# Recognition of an acylphosphatase by an antibody Fv

Target, an acylphosphatase from Micrococcales: MVRVHVVVHGMVQGVGFRFSARVEAQRHGVTGWVRNRSDGAVEAELEGEPAAIDRMLAWFDEGPPGASVSSMTSSDLEPTGEPGFRVLS

Starting Fv: VH: QVQLVQSGAEVKKPGASVKVSCKASGYTYTPSTLHWVRQAPGQGLEWIGYIIIGDGYTYYNQKFKNRVTMTRDTSTSTAYMELSRLRSEDTAVYYCARRIFTIIEDTGQLSIWGQGTTLTVSS VL: DIQMTQSPSSLSASVGDRVTITCKASQSSSGGIEGFANWYQQKPGKAPKLLIYATDNLESGVPSRFSGSGSGTDFTLTISPVQAEDFATYYCQQKHKGLYTFGAGTKLELK

Structure prediction before any mutation:
Amino acid sequence: MVRVHVVVHGMVQGVGFRFSARVEAQRHGVTGWVRNRSDGAVEAELEGEPAAIDRMLAWFDEGPPGASVSSMTSSDLEPTGEPGFRVLS
Amino acid sequence: QVQLVQSGAEVKKPGASVKVSCKASGYTYTPSTLHWVRQAPGQGLEWIGYIIIGDGYTYYNQKFKNRVTMTRDTSTSTAYMELSRLRSEDTAVYYCARRIFTIIEDTGQLSIWGQGTTLTVSS
Amino acid sequence: DIQMTQSPSSLSASVGDRVTITCKASQSSSGGIEGFANWYQQKPGKAPKLLIYATDNLESGVPSRFSGSGSGTDFTLTISPVQAEDFATYYCQQKHKGLYTFGAGTKLELK
């Protein structure tokens, strides 16, 4: 199991990013959470099998059809084993 | 620490196919995608597509979508790119390159490159 | 489709000079490309080498005589002072909506 923290910048809020991220997380068996930040970014923590995390990060880099991701920052975390994928504020 | 080592030069006739390999030396997992980029003699760099090694998901430049197939063998840490229906304009050096996600300010840079594989397509 | 336009296509310089290479991301009729640019150096017979990422960050091991700047759709790579080992071809690159696009390259030659 791998866990990562990810932040994406660009036109990423108001485009259904968080909802779409939950759908993709469920599709790939990824747990964690996603939220909008006050600076306009979308922030998440993603936990799953290595291949699922690769897939999720490639998806975050593109986002849903209305999104335009200009940059991404990610870093490794220790897995927590917590179930579910939550959409936060 | 990770190096990408590619297979040797290939000479093919028009209409044939070629399969180029790219082996990662080193074995530390890092979230990443593996890309293929080519360069015709005297020309610039042209992106072909990428593969996610873990599950085999591929995303191709539309120009190549009907002729390229990217695969991998996770047991040997090797990626493959096959290009079919070769033409003389496919003569190029083919590079594999890695985008590593777990860095600050990832904007799609390709940080680790293989040495290149020269393909010559001639009759 | 979206393009990266580099200029000049080639330039000549002496060791010690300051050189500037520019890169412009095109705009489509439905909007523009905005973001960051990455820069690569390529010497004959060698693979490209990442120099600068996210417009202005030096890749590890790259000398501080290389710098990048820009915003929006306009980006620059500056080499000051040029050294003998800097004669090479330079490429800008951008990722936009899953597509990876390189400029046509700028060849830096010894005057």

The site comprises a helix running from Pro50 to Glu62, the loop that follows, and a strand from Ser68 to Asp76, with Val2 and Val4 nearby. Binder residues carry the prefix H: or L: for the heavy or light chain, target residues have no prefix, and numbering is sequential along each chain.

At the start, CDR-H1 and CDR-H2 face the helix, while CDR-H3 spans helix and strand. H:Arg99 and L:Lys95 form salt bridges with Asp61. All structures and binding effects described here are computed, not measured. Each round mutates the parent sequence, meaning the best design so far.

## Round 1: H:G54H and H:D106K

H:Gly54 grazes Ala51, and H:Asp106 makes a main-chain hydrogen bond with Met72. The double change seems to hurt predicted binding badly. No reliable complex emerges, so neither mutation can be singled out, and both are discarded.

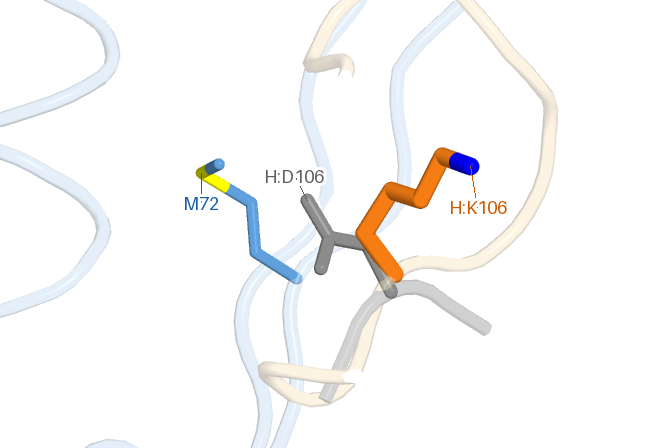
H:D106K beside Met72, with the old side chain gray, the new one orange and the target blue. Here and below, any dashes link polar atoms that lie close in one sampled model; the text follows the consensus of the predictions, so the two can differ.

## Round 2: H:Y29I and L:G98N

H:Tyr29 rests against Val2, Pro50 and Asp54, hydrogen bonding to Asp54 and the Pro50 backbone, while L:Gly98 brushes Glu62. Under these mutations, predicted affinity goes down. L:Asn98 gains a hydrogen bond to Glu62, but H:Ile29 has no lasting contact. Isoleucine lacks tyrosine's reach and hydroxyl, a loss that may outweigh the gain.

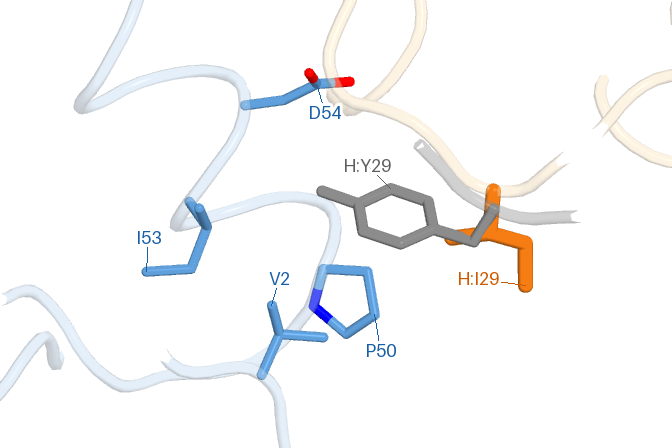
H:Y29I with Val2, Pro50, Ile53 and Asp54.

## Round 3: H:D106E

This mutation lengthens H:Asp106, the backbone partner of Met72, while keeping its charge. Modeling suggests that it loosens binding relative to the parent sequence. The variant has no dependable pose, but negative charge alone appears insufficient here, and side-chain length may matter.

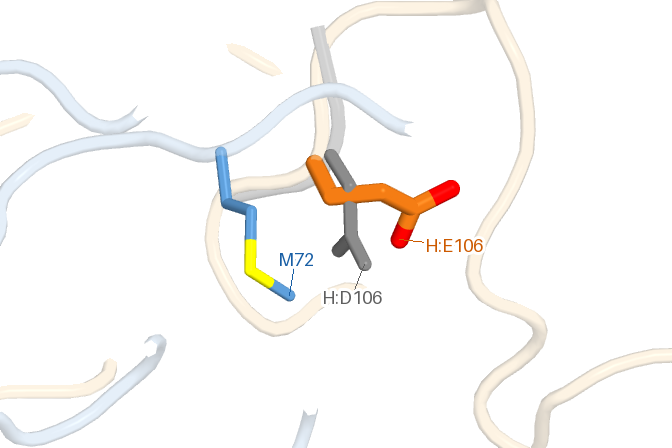
H:D106E next to Met72.

## Round 4: H:I52H

H:Ile52 in CDR-H2 lies against Asp54 and Arg55. All told, the H:I52H variant is predicted to bind far more weakly. Its placement on the target is uncertain. Even charged helix residues offer nonpolar carbon surface, which a branched aliphatic group may fit better than a polar ring.

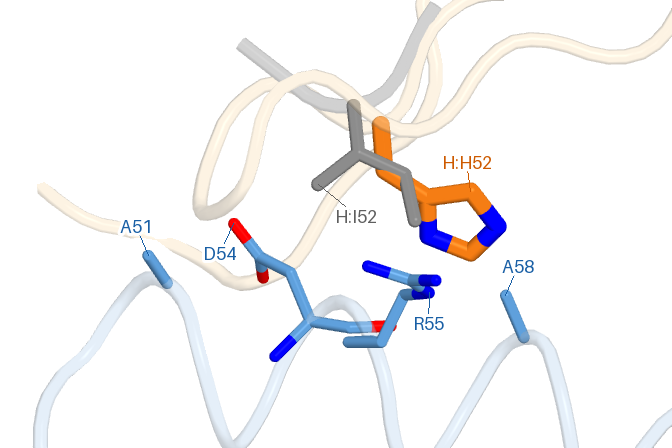
H:I52H laid onto the parent's pose, with Ala51, Asp54, Arg55 and Ala58.

## Round 5: H:Y29R and H:F101Y

This round looks at H:Tyr29, at the start of the helix, and H:Phe101, which covers Leu57, Ala58 and Met72. The predicted call is reduced binding. H:Arg29 finds no stable partner, and H:Tyr101 keeps Leu57 and Met72 but loses Ala58 and a backbone hydrogen bond to Ser74. A hydroxyl may suit this nonpolar patch poorly, though either mutation could be responsible.

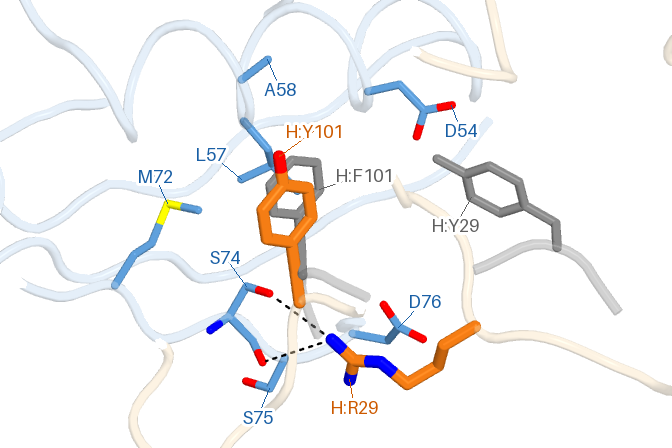
H:F101Y and H:Y29R, with target residues including Asp54, Leu57, Ala58 and Met72.

## Round 6: H:I52L, H:Y57R and H:F101S

H:Ile52 and H:Tyr57 both meet Arg55, and H:Phe101 bridges helix and strand. Together these mutations may render the binder far less potent in predicted binding. No convincing pose results. Plausibly serine uncovers the nonpolar patch or arginine repels Arg55, but the effects cannot be separated.

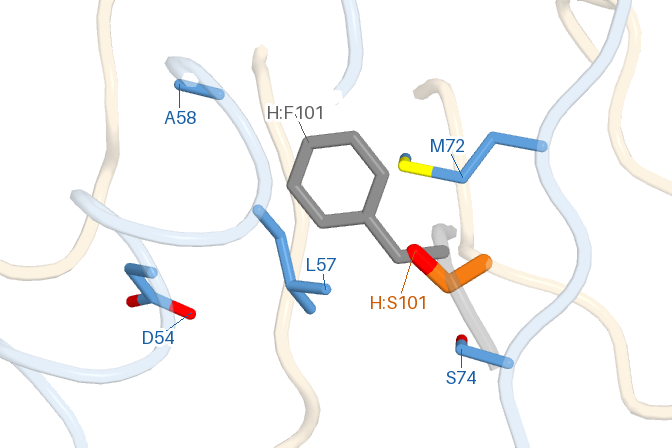
H:F101S with Asp54, Leu57, Ala58, Met72 and Ser74.

## Round 7: H:G54A, H:Y57T and L:G35K

H:Gly54 skims Ala51, H:Tyr57 leans on Arg55, and L:Gly35 has no regular partner. The combined change seems to hurt computed binding. H:Ala54 now meets Ala51 and Asp54, but H:Thr57 scarcely reaches Arg55 and L:Lys35 stays unengaged. Lost aromatic packing against the arginine is a possible cause.

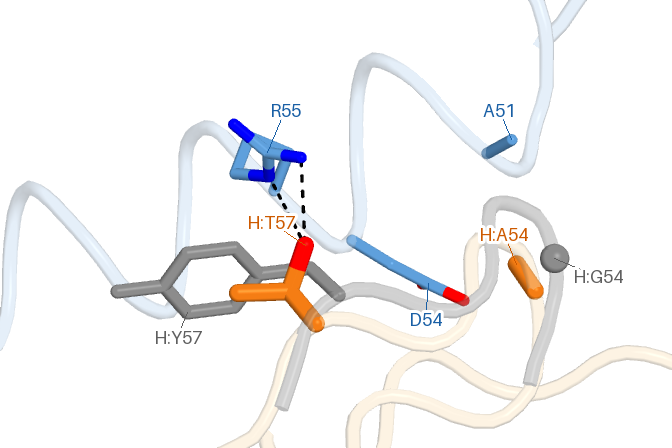
H:G54A and H:Y57T near Ala51, Asp54 and Arg55.

## Round 8: H:S32T, H:D55K and H:F101M

The H:Ser32 backbone bonds to Asp54, H:Asp55 forms a salt bridge with Arg55, and H:Phe101 occupies the patch around Leu57. Under these mutations, expected affinity drops sharply. The complex is too uncertain to assign contacts. Lysine opposite Arg55 would turn attraction into repulsion, although the other mutations may contribute.

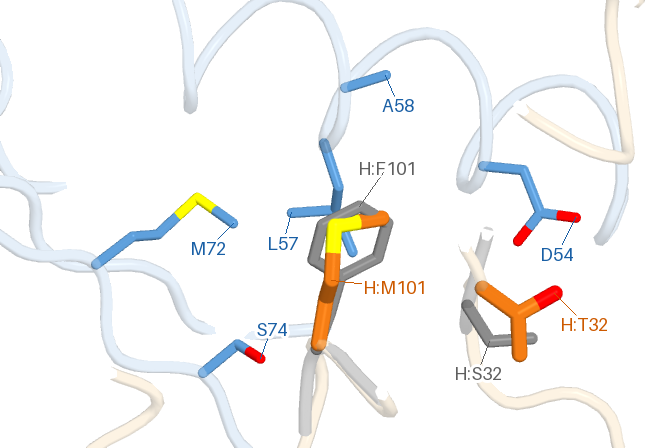
H:F101M and H:S32T with Asp54, Leu57, Ala58, Met72 and Ser74.

## Round 9: H:D55W

Here H:Asp55, the ionic partner of Arg55, changes alone. Modeling suggests that H:D55W greatly loosens binding. As in the lysine-containing variant, no trustworthy pose appears. Both replacements remove the carboxylate and add bulk, so a small acid probably suits this position.

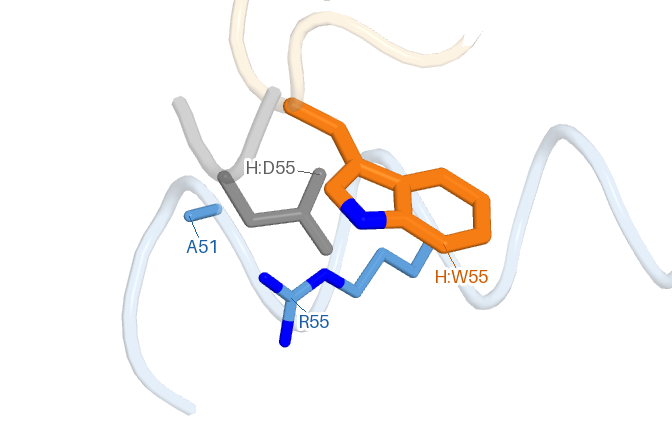
H:D55W beside Ala51 and Arg55.

## Round 10: L:G35Y

L:Gly35 in CDR-L1 makes no persistent contact with the target. All told, the L:G35Y variant is predicted to bind much more strongly, and it becomes the parent sequence.

L:Tyr35 hydrogen bonds to Ser68 and lies against Ser70. Nearby, the L:Glu34 backbone bonds to Ser70, and L:Ile33 reaches Gly10 and Met11. Tyrosine offers these small polar strand residues both a flat surface and a hydroxyl, and replacing glycine may also steady the loop. Lysine made no lasting contact here in round 7, so length alone seems insufficient.

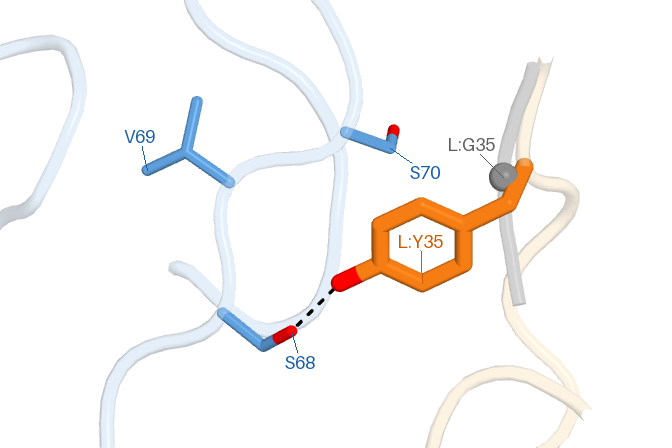
L:G35Y with Ser68, Val69 and Ser70.

## Round 11: H:T102I and L:F36Y

This round examines H:Thr102, whose backbone bonds to Ser74, and L:Phe36, which lies over Ser70 and Ser71. The prediction is enhanced binding, and both mutations join the parent sequence.

H:Ile102 trades that hydrogen bonding for packing along Ser74, Ser75 and Asp76, while L:Tyr36 keeps the same partners. Elsewhere, H:Asp106 settles against Met72 and L:Lys97 bonds to the backbone of Pro65 and Ala67, though L:Ile33 leaves Gly10 and Met11. Broader coverage of the strand may explain the gain, but neither mutation is tested alone.

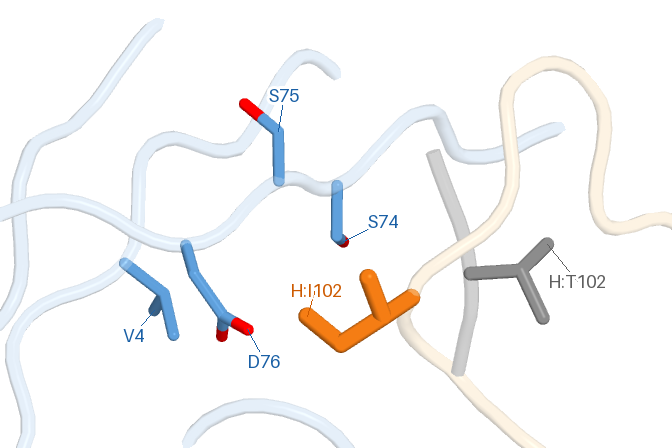
H:T102I with Val4, Ser74, Ser75 and Asp76.

## Round 12: H:Y57F and L:Y100E

H:Tyr57 rests on Arg55, and L:Tyr100 only just reaches Asp61. By prediction, the pair may render the binder far less potent than the parent sequence. H:Phe57 still meets Arg55, L:Glu100 has no stable contact, and H:Ile103 loses its main-chain bond with Ser74. A new acid near Asp61 could repel it or compete for its basic partners, although the missing H:Tyr57 hydroxyl may also matter.

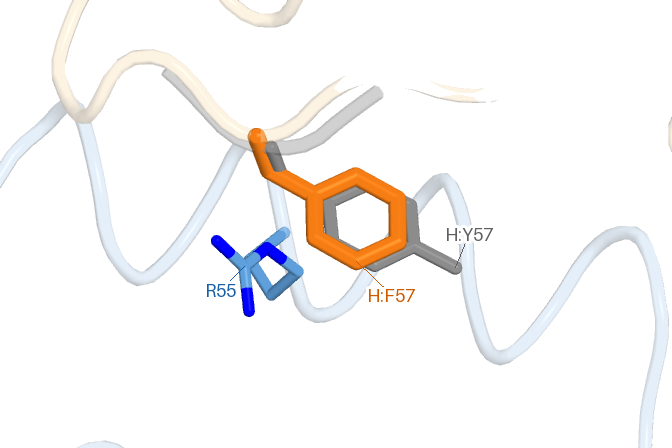
H:Y57F beside Arg55.

## Round 13: H:Y29K, H:Y57Q and L:E34L

H:Tyr29 engages Val2, Pro50 and Asp54, H:Tyr57 meets Arg55, and L:Glu34 lightly contacts Ser68 through Ser70. The triple change seems to hurt modeled binding severely. H:Gln57 retains Arg55 and L:Leu34 grazes Ser70, but H:Lys29 disengages, as isoleucine and arginine did. That recurring loss suggests a preference for tyrosine at H:29, without isolating its effect.

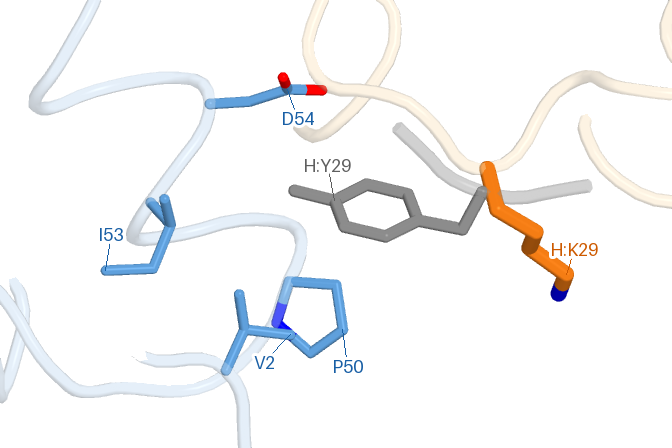
H:Y29K with Val2, Pro50, Ile53 and Asp54.

## Round 14: H:Y59L, H:I104E and L:L99T

H:Tyr59 brushes Glu62, the H:Ile104 backbone bonds to Thr73, and L:Leu99 has no consistent target contact. Under these mutations, predicted affinity goes up, and all three are carried forward.

Their own contacts are unchanged and do not explain the gain. However, L:Lys95 gains a bond to the Asp61 backbone, and L:Lys97 exchanges the backbone of Pro65 for those of Glu62 and Pro64. The benefit may be indirect, with CDR-L3 presenting its lysines better to the carbonyl oxygens at the helix end.

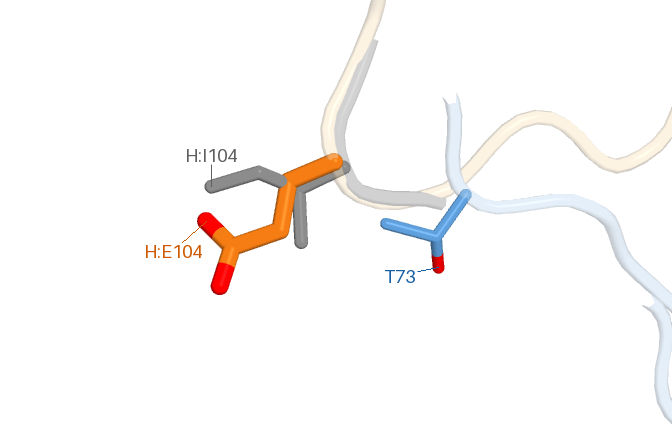
H:I104E next to Thr73.

## Round 15: H:D106F

H:Asp106 now both presses against Met72 and pairs with its backbone. The modeled complex suggests that H:D106F greatly loosens binding. H:Phe106 preserves these interactions and reaches Asp61, but H:Tyr29 loses packing with Asp54, H:Phe101 leaves Ala58, and L:Lys97 loses its bond to Glu62. Lysine, glutamate and phenylalanine are all larger than aspartate, so extra bulk here may unsettle the wider interface.

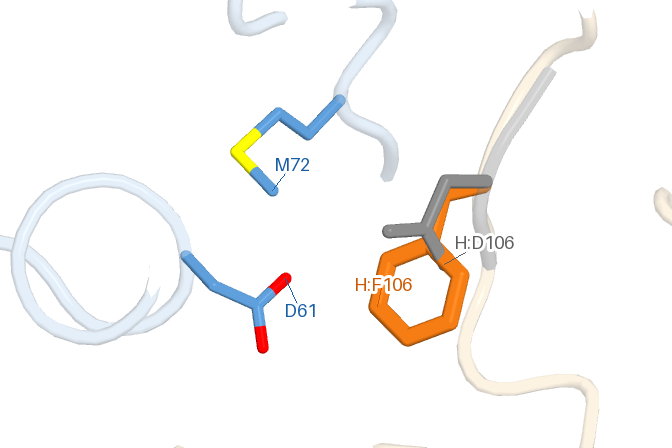
H:D106F with Asp61 and Met72.

## Round 16: H:Y57L and H:I102V

H:Tyr57 lies on Arg55, and H:Ile102 spans Ser74 through Asp76. All told, this variant is expected to bind more weakly. H:Leu57 keeps Arg55, but H:Val102 retains only Ser75, and the bond between H:Ser32 and Asp54 disappears. Valine may be too short to cover the strand, though losing the H:Tyr57 ring could also count.

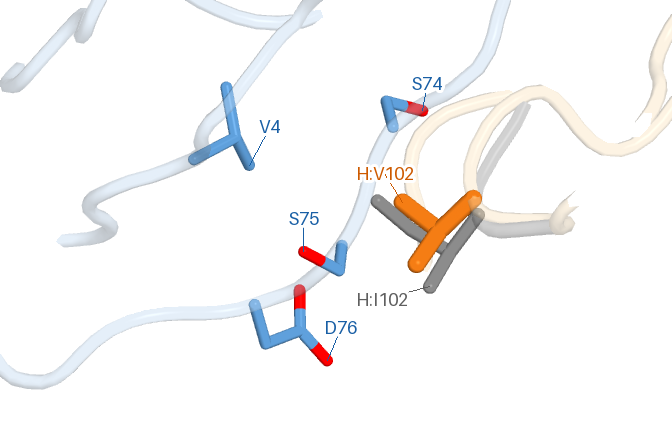
H:I102V with Val4, Ser74, Ser75 and Asp76.

## Round 17: H:I52F and L:Y100M

This round turns to H:Ile52, set against Asp54 and Arg55, and L:Tyr100, at the fringe of Asp61. The predicted call is greatly reduced binding. No clear pose emerges, as in the variants with histidine or leucine at H:52. Isoleucine's particular shape may matter, but L:Y100M could share the responsibility.

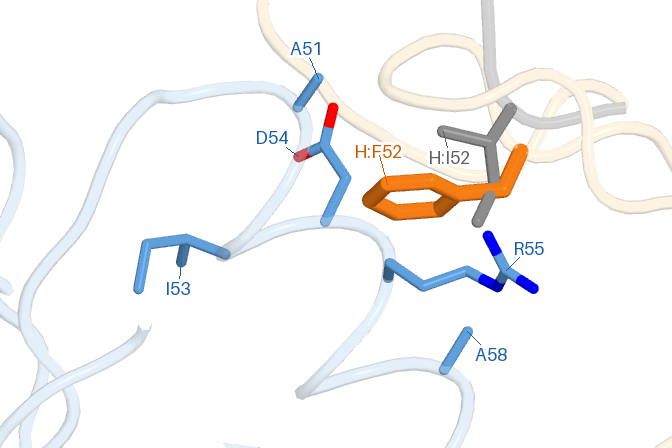
H:I52F laid onto the parent's pose, with Ala51, Ile53, Asp54, Arg55 and Ala58.

## Round 18: H:E104T and L:Y36F

H:Glu104 bonds through its backbone to Thr73, and L:Tyr36 covers Ser70 and Ser71. These mutations may leave the binder about equally potent in predicted binding, and the parent sequence stands. Both new residues keep the same contacts. This fits a main-chain role at H:104 and a dispensable hydroxyl at L:36, and it hints that H:T102I matters more in round 11.

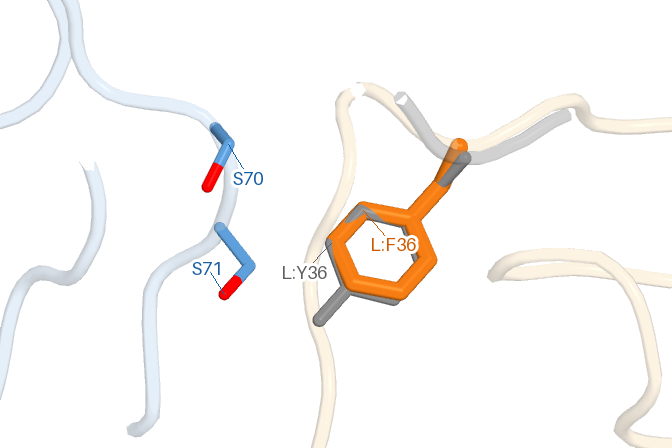
L:Y36F beside Ser70 and Ser71.

## The resulting design

The best design comes from round 14 and carries H:Y59L, H:T102I, H:I104E, L:G35Y, L:F36Y and L:L99T. It is predicted to bind far better than the starting Fv, with a confidently modeled interface. The contacts that L:Tyr35 makes on introduction are not among the steady ones in this complex, so its lasting role is uncertain.

Final Fv: VH: QVQLVQSGAEVKKPGASVKVSCKASGYTYTPSTLHWVRQAPGQGLEWIGYIIIGDGYTLYNQKFKNRVTMTRDTSTSTAYMELSRLRSEDTAVYYCARRIFIIEEDTGQLSIWGQGTTLTVSS VL: DIQMTQSPSSLSASVGDRVTITCKASQSSSGGIEYYANWYQQKPGKAPKLLIYATDNLESGVPSRFSGSGSGTDFTLTISPVQAEDFATYYCQQKHKGTYTFGAGTKLELK

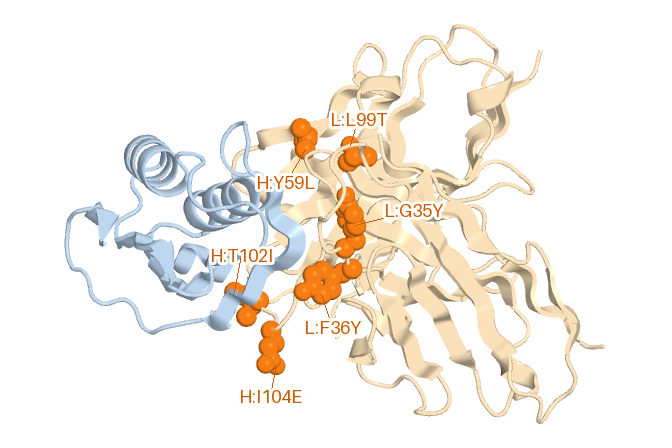
The whole final complex, with the target pale blue, the binder pale orange and the side chains that differ from the start as orange spheres.

## What this target wants from a binder

Along the helix, the predictions favor tyrosine at H:29 for packing and hydrogen bonding, isoleucine at H:52, and aspartate at H:55 with tyrosine at H:57 to engage Arg55. Phenylalanine at H:101 suits the nonpolar patch of Leu57, Ala58 and Met72. The preferences at H:29, H:57 and H:101 rest only on combined mutations. Around the acidic helix end, the models place H:Arg99, L:Lys95 and L:Lys97, although no round tests them.

Along the strand, the predictions favor backbone hydrogen bonds from H:103, H:104 and H:106, with a compact aspartate at H:106 and some freedom of side chain at H:104. They also favor isoleucine at H:102, an aromatic ring at L:36 and tyrosine at L:35, the clearest individual gain.

They argue against larger residues at H:106, reshaping H:Ile52 and removing the acid opposite Arg55, and more tentatively against replacing L:Tyr100 or shortening H:Ile102.